Working through substitutions in a small binder for a cobalamin biosynthesis protein

The target is the bifunctional adenosylcobalamin biosynthesis protein from an unclassified Oleiphilus, an enzyme involved in making the coenzyme form of vitamin B12. The sequence used here may be only one domain of it.

Target sequence: MKHLILGGVKSGKSRYAENSARTLSDKVAVVVTAEPLDEEMKARIARHIADRSAHWQTKEAPIDLAAALKQLDRDPSVEVVIVDCLTLWITNLLVKPKVSDRLAHYVAEFEKELKHFTKPLLLVSNETNMGIMPVDALSRRFCDETGRLHQRLAAAVDRVDLIVAGLPVSVKP

The binder is a minibinder of 81 residues, and this is where it starts.

Starting design: GPLDRVRVRITFDLDDDDDSDPADAEFLFQLARLIARGHGVDLDPSSFSIDDDGNAVFRFEVPRFARAELEALPYVRFEEE

The two are predicted to dock like this:
Amino acid sequence: MKHLILGGVKSGKSRYAENSARTLSDKVAVVVTAEPLDEEMKARIARHIADRSAHWQTKEAPIDLAAALKQLDRDPSVEVVIVDCLTLWITNLLVKPKVSDRLAHYVAEFEKELKHFTKPLLLVSNETNMGIMPVDALSRRFCDETGRLHQRLAAAVDRVDLIVAGLPVSVKP
Amino acid sequence: GPLDRVRVRITFDLDDDDDSDPADAEFLFQLARLIARGHGVDLDPSSFSIDDDGNAVFRFEVPRFARAELEALPYVRFEEE
């Protein structure tokens, strides 16, 4: 079962994904797309992960998400995978000039792996396209890439929920 | 004028509650970084620090016309220095 979980900042989307995964198995791996900027941010991310998922595995994949998923699909110690989060992943691809030229490649490889992925998969992403379109070209590219990705993912996954104030709204049951 | 550069301080409250997700703070920073780049400003890791209250703080210069988009980011406090 593949599940897209959308929400705004501080919507509770990550907690919802973790609670959903916990009902499926104790053998959960979280793919984190965060790339901390300094040692203090690294420490905060590590403490947060340990507080919520001390016995869960954590896999860092700020750039090559498809490779991380492929490895976890083959790992017999992993039964459920959470990706947290897709929108942060897209920002990573865009802010790095060498990577930005290959954005379509990384996204296509992720979607290819998603199609073949055999384990329960929860994808966390920000809903950021319900407001006014930004005027600068790079921010518009981010909105375009995430919006189009979300549409393609919504068509491909089994469930889509939007989290509002910690509560799920079923978009695709 | 609107091309004049202003020094700004953007603060994210990472410890507002125990349910705060560091990925959200990182996402908001990356969104600010994207907006700044769209206006010709590259933020680098030295722009970032954690203050004594545990808040994520970013300091950088932007053209004056870019501040409105940065000011509109959710869950952030914007200050001109």
């Amino acid at each position: 079962m593949k599940h897209l979980i959308l929400g705004g900042v501080k919507s509770g989307k990550s907690r919802y994904a973790e609670n959903s995964a916990r009902t499926l198995s104790d053998k959960v791996a979280v793919v984190v797309t965060a790339e901390p900027l300094d040692e203090e941010m690294k420490a905060r991310i590590a403490r947060h992960i340990a507080d919520r998922s001390a016995h869960w595995q954590t896999k860092e994949a700020p750039i090559d998400l498809a490779a991380a998923l492929k490895q976890l699909d083959r790992d017999p110690s992993v039964e459920v995978v959470i990706v947290d989060c897709l929108t942060l992943w897209i920002t990573n691809l865009l802010v790095k000039p060498k990577v930005s030229d290959r954005l379509a490649h990384y996204v296509a490889e992720f979607e290819k792996e998603l199609k073949h992925f055999t384990k329960p998969l929860l994808l966390v992403s920000n809903e950021t396209n319900m407001g006014i379109m930004p005027v600068d070209a790079l921010s518009r590219r981010f909105c375009d890439e995430t919006g189009r990705l979300h549409q393609r993912l919504a068509a491909a996954v089994d469930r889509v929920d939007l989290i509002v104030a910690g509560l799920p709204v079923s978009v695709k049951p | 004028g609107p091309l004049d550069r202003v020094r700004v301080r953007i603060t994210f409250d990472l410890d507002d509650d125990d349910d705060s997700d560091p990925a959200d703070a990182e996402f908001l920073f990356q969104l600010a970084r994207l907006i700044a780049r769209g206006h010709g400003v590259d933020l680098d890791p030295s722009s970032f620090s954690i203050d004594d209250d545990g808040n994520a703080v970013f300091r950088f210069e932007v053209p004056r016309f870019a501040r409105a988009e940065l000011e509109a980011l959710p869950y952030v406090r914007f200050e001109e220095e």

In the starting model, the binder's first helix does most of the work. Its F27 packs among the target's V9, T87, T91, N126, T128 and F142, and further along, L34 reaches the target's V95, L138 and F142. Just before and at the start of that helix lies a very acidic stretch facing basic target residues: the binder's D15 pairs with the target's R44, and D24 with the target's K13. On another side, the binder's F48 and F58 rest against the target's L37. The structures are computer models, and every statement about binding is a prediction drawn from those modelled interfaces, not a measurement.

Start with the acidic loop. D15 forms a salt bridge with the target's R44, and D15E keeps the charge but lengthens the side chain. With the D15E mutant, does the binder become less sticky toward the target?

Result: No, it is predicted to be about equally sticky, so the starting design stays the best design so far. E15 has no steady contact with the target in the model. The other acids nearby may make up for the lost salt bridge.

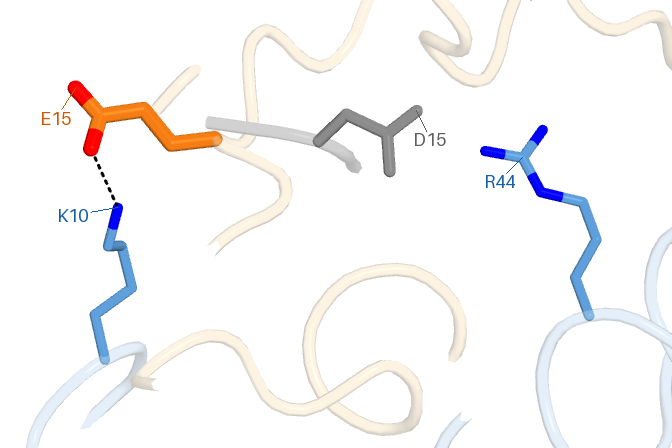
Close-up of D15E, old side chain in gray and new one in orange, with the target's K10 and R44 in blue. Dashes in these pictures mark polar contacts in a single prediction; the description keeps to bonds found in a majority of the models.

Next is the middle of the first helix. Q30 packs on the target's L88 and T91 and hydrogen-bonds to its N92. Q30N keeps the amide group on a shorter side chain. Would Q30N help or hurt the interaction with the target?

Result: It is predicted to help, and N30 is carried forward. N30 hydrogen-bonds to both T91 and N92 of the target and packs on T91 and V95, though it gives up L88. The shorter amide probably suits this polar spot better.

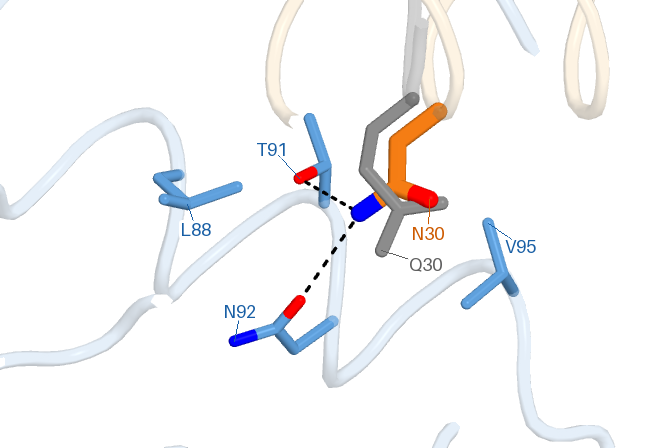
Close-up of Q30N beside the target's L88, T91, N92 and V95.

Near the end of the same helix, the side chain of R37 hydrogen-bonds to the backbone of the target's L94 and V95, while also packing on V95 and L138. R37L swaps it for a purely greasy side chain. Would that disrupt binding to the target?

Result: Yes, binding is predicted to be weaker, and R37 stays. L37 still packs on the target's V95 and L138, but leucine's side chain cannot hydrogen-bond. As this is the only substitution, the lost polar contacts are a likely reason.

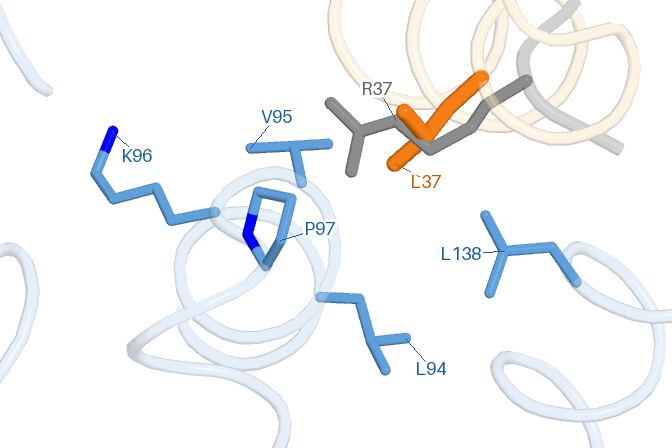
Close-up of R37L with the target's L94, V95, K96, P97 and L138.

At the start of the helix, P22 sits against the target's R44, I45 and H48. P22L puts a larger, more flexible greasy side chain there. Does P22L compromise binding?

Result: It doesn't; the prediction is stronger binding, and L22 is carried forward. L22 packs on the target's M41 and R44, leaving I45 and H48. Nearby, the binder's D24 gains a hydrogen bond to the target's N126, while D21 loses one to S14. Leucine's reach to M41 may be part of the gain.

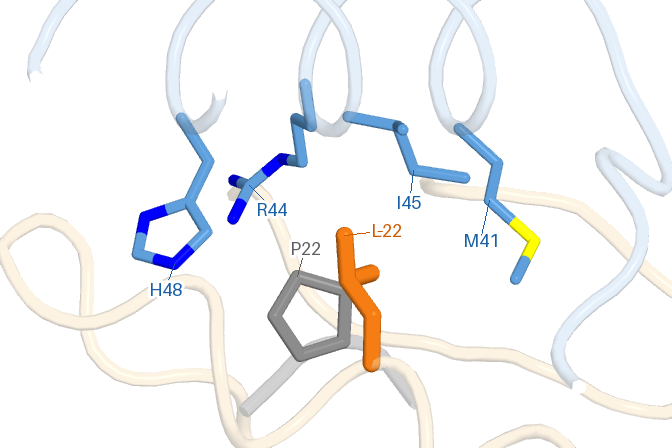
Close-up of P22L with the target's M41, R44, I45 and H48.

Now two substitutions arrive together. D19 packs on the target's R44 and H48 and forms a salt bridge with R44; A23 makes only slight contact with the target's L88. What is the expected effect of D19F + A23I on binding?

Result: The pair is expected to enhance binding, and both substitutions are carried forward. F19 packs on the target's V32, I45 and H48, and I23 on its C85 and L88. Added greasy surface plausibly outweighs the salt bridge lost at 19, but the two cannot be credited separately.

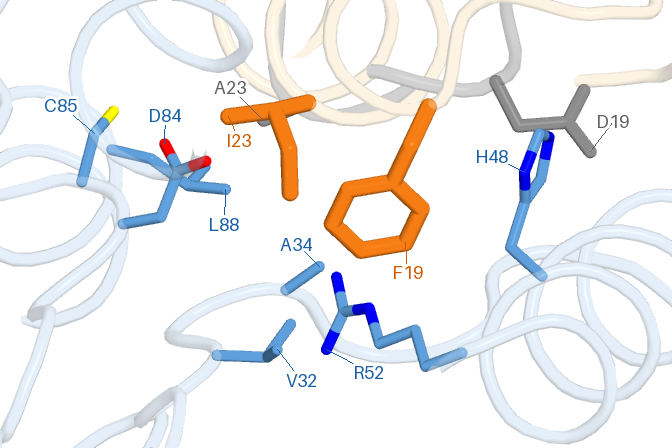
Close-up of D19F and A23I with the target's V32, A34, H48, R52, D84, C85 and L88.

In the first strand, D13 uses its backbone, not its side chain, to hydrogen-bond to the target's K10. D13P removes the acid. Pick the right word for this mutant's binding: stronger or weaker?

Result: Neither; the two are predicted to be about equal, and D13 stays in the best design so far. P13 keeps the backbone hydrogen bond to the target's K10 and also packs on it. That preserved bond may be why so little changes.

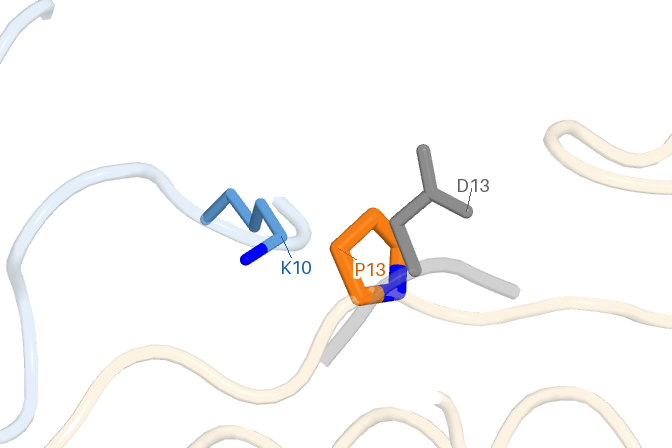
Close-up of D13P beside the target's K10.

Back on the first helix, D21 forms a salt bridge with the target's K10, and F29 packs on the target's L37. The next mutant combines D21K + F29Q. Does it become less sticky toward the target?

Result: Yes, much less sticky by prediction, and neither substitution is kept. K21 hardly meets the target's K10, and Q29 hardly meets L37. At 21, a positive charge now faces another positive charge, a likely problem, though the share owed to F29Q is unknown.

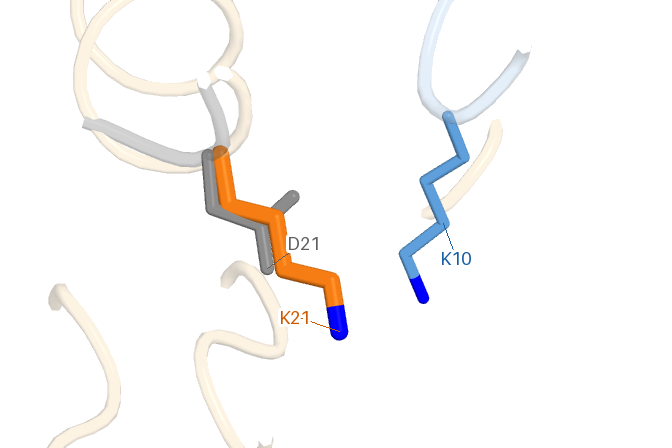
Close-up of D21K facing the target's K10.

D24 is a busy residue: it packs on the target's V9, forms a salt bridge with K13, and hydrogen-bonds to N126 and to the backbone of K10. I35 only grazes the target's D136 and S139, and Y75 packs on its V9 and K10. Would D24L + I35T + Y75F help or hurt the interaction with the target?

Result: It is predicted to hurt badly, and all three are dropped. L24 keeps only the packing on the target's V9, T35 has no steady contact, and F75 keeps V9 but not K10. Losing the acid at 24 is a likely contributor, since leucine can replace neither the salt bridge nor the hydrogen bonds.

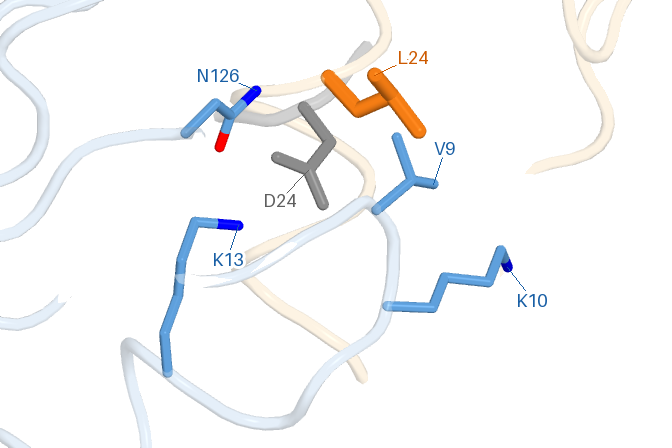
Close-up of D24L with the target's V9, K10, K13 and N126.

N30, carried forward earlier, hydrogen-bonds to the target's T91 and N92. G38 lies near the target's D136 with little contact. Would N30Y + G38K disrupt binding to the target?

Result: Yes, severely, according to the prediction, and both are dropped. Y30 packs on the target's L88, T91 and V95 but loses both hydrogen bonds, and K38 gains nothing firm at D136. The bulk of tyrosine may also crowd the site, though the two substitutions are not separated.

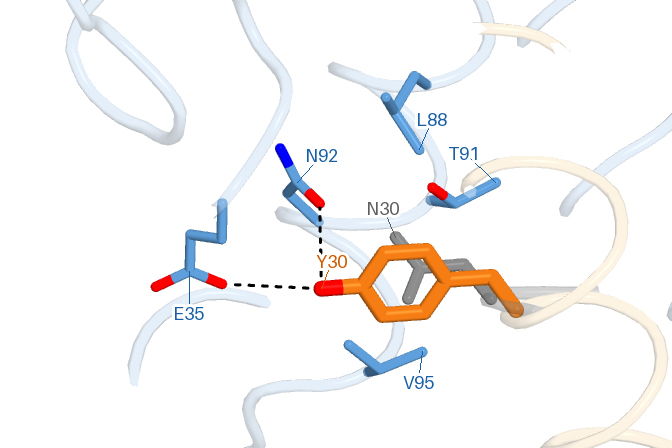
Close-up of N30Y with the target's E35, L88, T91, N92 and V95.

The next mutant changes three helix residues: D21L + E26S + L34V. D21 has its salt bridge with the target's K10. E26 packs on the target's A34, L37, M41 and L88 and hydrogen-bonds to the backbone of E35, despite the like charge there. L34 packs on the target's L94, V95 and L138. Does the trio compromise binding?

Result: Yes, binding is predicted to be far weaker, and none is kept. L21 still packs on the target's K10 but has no charge to offer it, S26 keeps only L88, and V34 keeps only L138. Smaller side chains at 26 and 34 probably leave surface uncovered, but the blame cannot be divided.

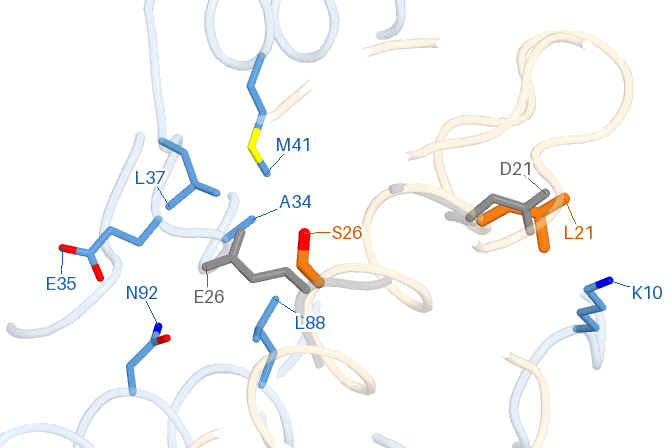
Close-up of D21L and E26S with the target's K10, A34, E35, L37, M41, L88 and N92.

S20 makes only slight contact with the target's S14, while R37 holds its hydrogen bonds to the backbone of the target's L94 and V95. What is the expected effect of S20H + R37V on binding?

Result: It is expected to diminish binding, and both are dropped. H20 does gain contacts, packing on the target's S14 and E18 and hydrogen-bonding to E18. V37, however, barely reaches V95 and has lost the hydrogen bonds, which fits the earlier result with leucine at 37.

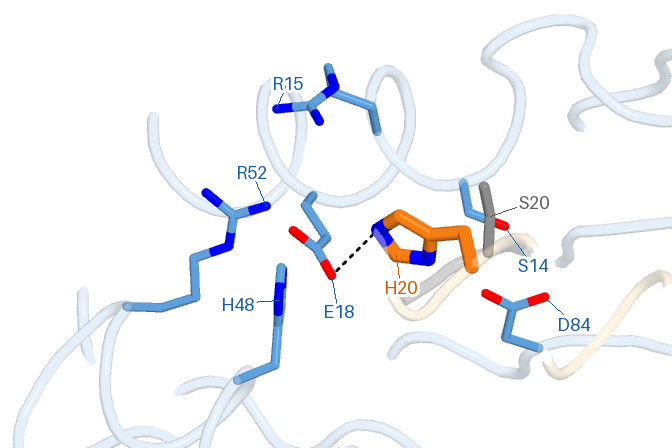
Close-up of S20H with the target's S14, R15, E18, H48, R52 and D84.

In the first strand, F12 packs on the target's V9 and K10. D24 still has its salt bridge with K13 and its hydrogen bonds. Pick the right word for the F12L + D24M mutant's binding: stronger or weaker?

Result: Weaker, by prediction, so F12 and D24 stay. L12 has no steady contact with the target, and M24 keeps only the packing on V9. Methionine, like leucine before it, cannot replace the charge at 24, but here the loss at 12 may matter too.

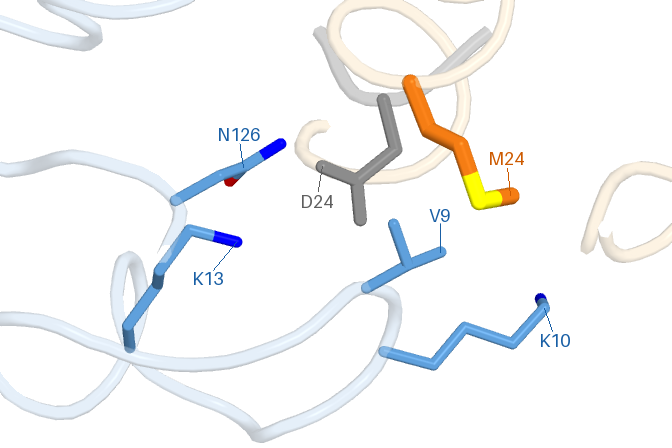
Close-up of D24M with the target's V9, K10, K13 and N126.

Three positions change next. R33 packs on the target's V95; L34 packs on L94, V95 and L138; E69, on the second helix, packs on V135 and hydrogen-bonds to the backbone of D136. With R33L + L34Y + E69D, does the binder become less sticky toward the target?

Result: Yes, less sticky by prediction, and all three are dropped. Y34 touches the same target residues as L34 did, so its contacts don't explain the loss. L33 has no steady contact, and the shorter D69 is left only with its like charge near D136. Either could contribute.

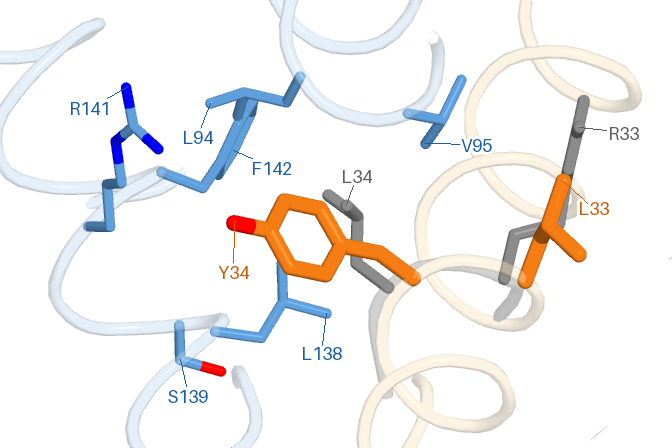
Close-up of R33L and L34Y with the target's L94, V95, L138, S139, R141 and F142.

S20 still makes little contact with the target's S14. F27 packs widely, over the target's V9, T87, L88, T91, N126, T128 and F142. G54, in the third strand, hydrogen-bonds to the target's R44 through its backbone. Would S20G + F27L + G54S help or hurt the interaction with the target?

Result: It is predicted to help, and all three are carried forward. The contacts don't clearly explain why: L27 touches less of the target, keeping T87, L88 and N126, and G20 does no more than S20. S54 hydrogen-bonds to the target's R44 with its side chain, a possible but unproven contributor.

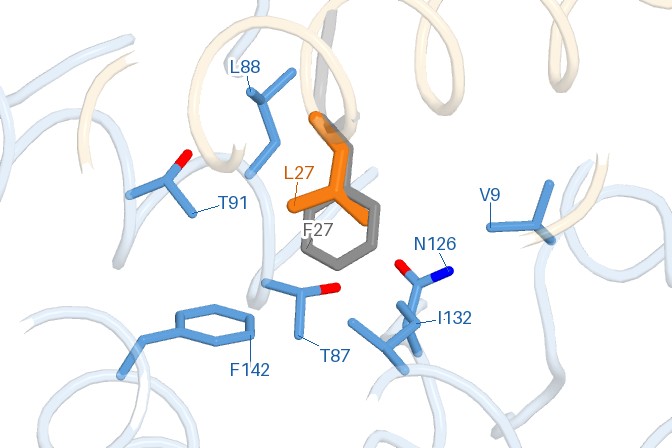
Close-up of F27L with the target's V9, T87, L88, T91, N126, I132 and F142.

The next mutant is F12T + D16H + S54G, the last of these restoring the earlier glycine. F12 packs on the target's V9 and K10. D16 forms a salt bridge with the target's R44 and a backbone hydrogen bond to H48. S54 also hydrogen-bonds to R44. Would this disrupt binding to the target?

Result: Yes, the prediction is weaker binding, and all three are dropped. T12 and G54 have no steady contact. H16 packs on R44 and keeps the backbone bond to H48, but loses the salt bridge. Less polar and charged contact with R44 is a plausible cause, alongside the lost aromatic at 12.

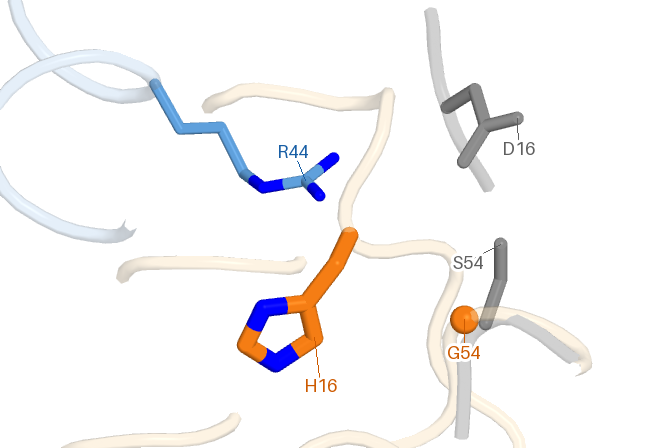
Close-up of D16H and S54G near the target's R44, with the old binder laid onto the new pose.

Finally, F19 packs on the target's V32, I45 and H48, and F48 packs on L37, D38 and M41. Does F19Q + F48Y compromise binding?

Result: Yes, binding is predicted to be weaker, and both phenylalanines stay. Q19 keeps only H48, while Y48 keeps L37 and M41. A polar side chain is probably a poor match for V32 and I45, though the part played by F48Y is unclear.

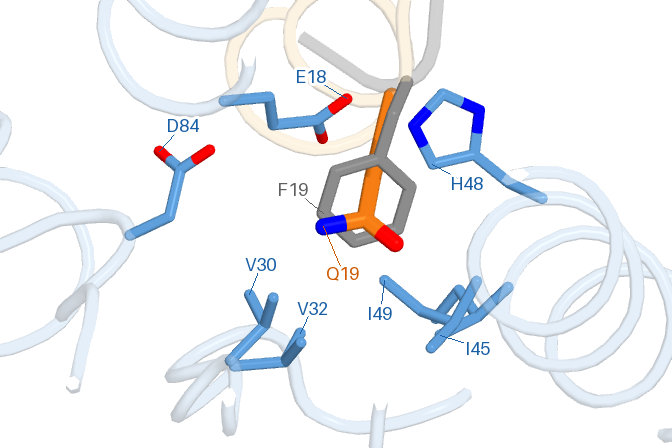
Close-up of F19Q with the target's E18, V30, V32, I45, H48, I49 and D84.

The overall best is therefore the mutant that brought in G20, L27 and S54, on top of N30, L22, F19 and I23. It is predicted to bind far better than the starting design, with a confidently modelled interface.

Final design: GPLDRVRVRITFDLDDDDFGDLIDAELLFNLARLIARGHGVDLDPSSFSIDDDSNAVFRFEVPRFARAELEALPYVRFEEE

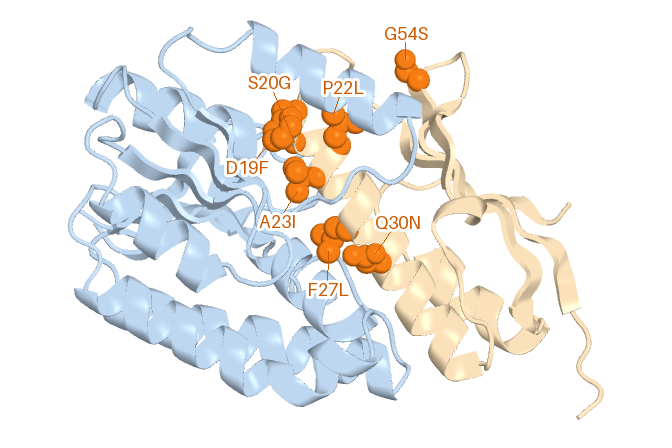
The whole final complex, target in pale blue and binder in pale orange, with side chains that differ from the start shown as orange spheres.

What does this target want from a binder? The predictions favor an acidic residue at 24 for the target's K13 and K10, and probably another at 21 for K10; every replacement tried at either position weakens the prediction, though always alongside other changes. They favor arginine at 37, where leucine alone is worse and valine appears in a weaker mutant. At 30, a compact amide is favored: asparagine beats glutamine on its own, and tyrosine appears in a much weaker mutant.

Greasy side chains suit other places. Leucine at 22 beats proline on its own. Phenylalanine at 19 and isoleucine at 23 help as a pair, facing V32, I45, C85 and L88 of the target. Phenylalanine at 12 looks worth keeping against V9 and K10, since both replacements appear in weaker mutants. Leucine at 27 and serine at 54 belong to a helpful trio, but their separate worth is unknown. Positions 13 and 15 tolerate the single changes tried.

What to avoid, then, is positive charge near the target's K10, greasy replacements for the acid at 24 or the arginine at 37, and probably trimming E26 or L34.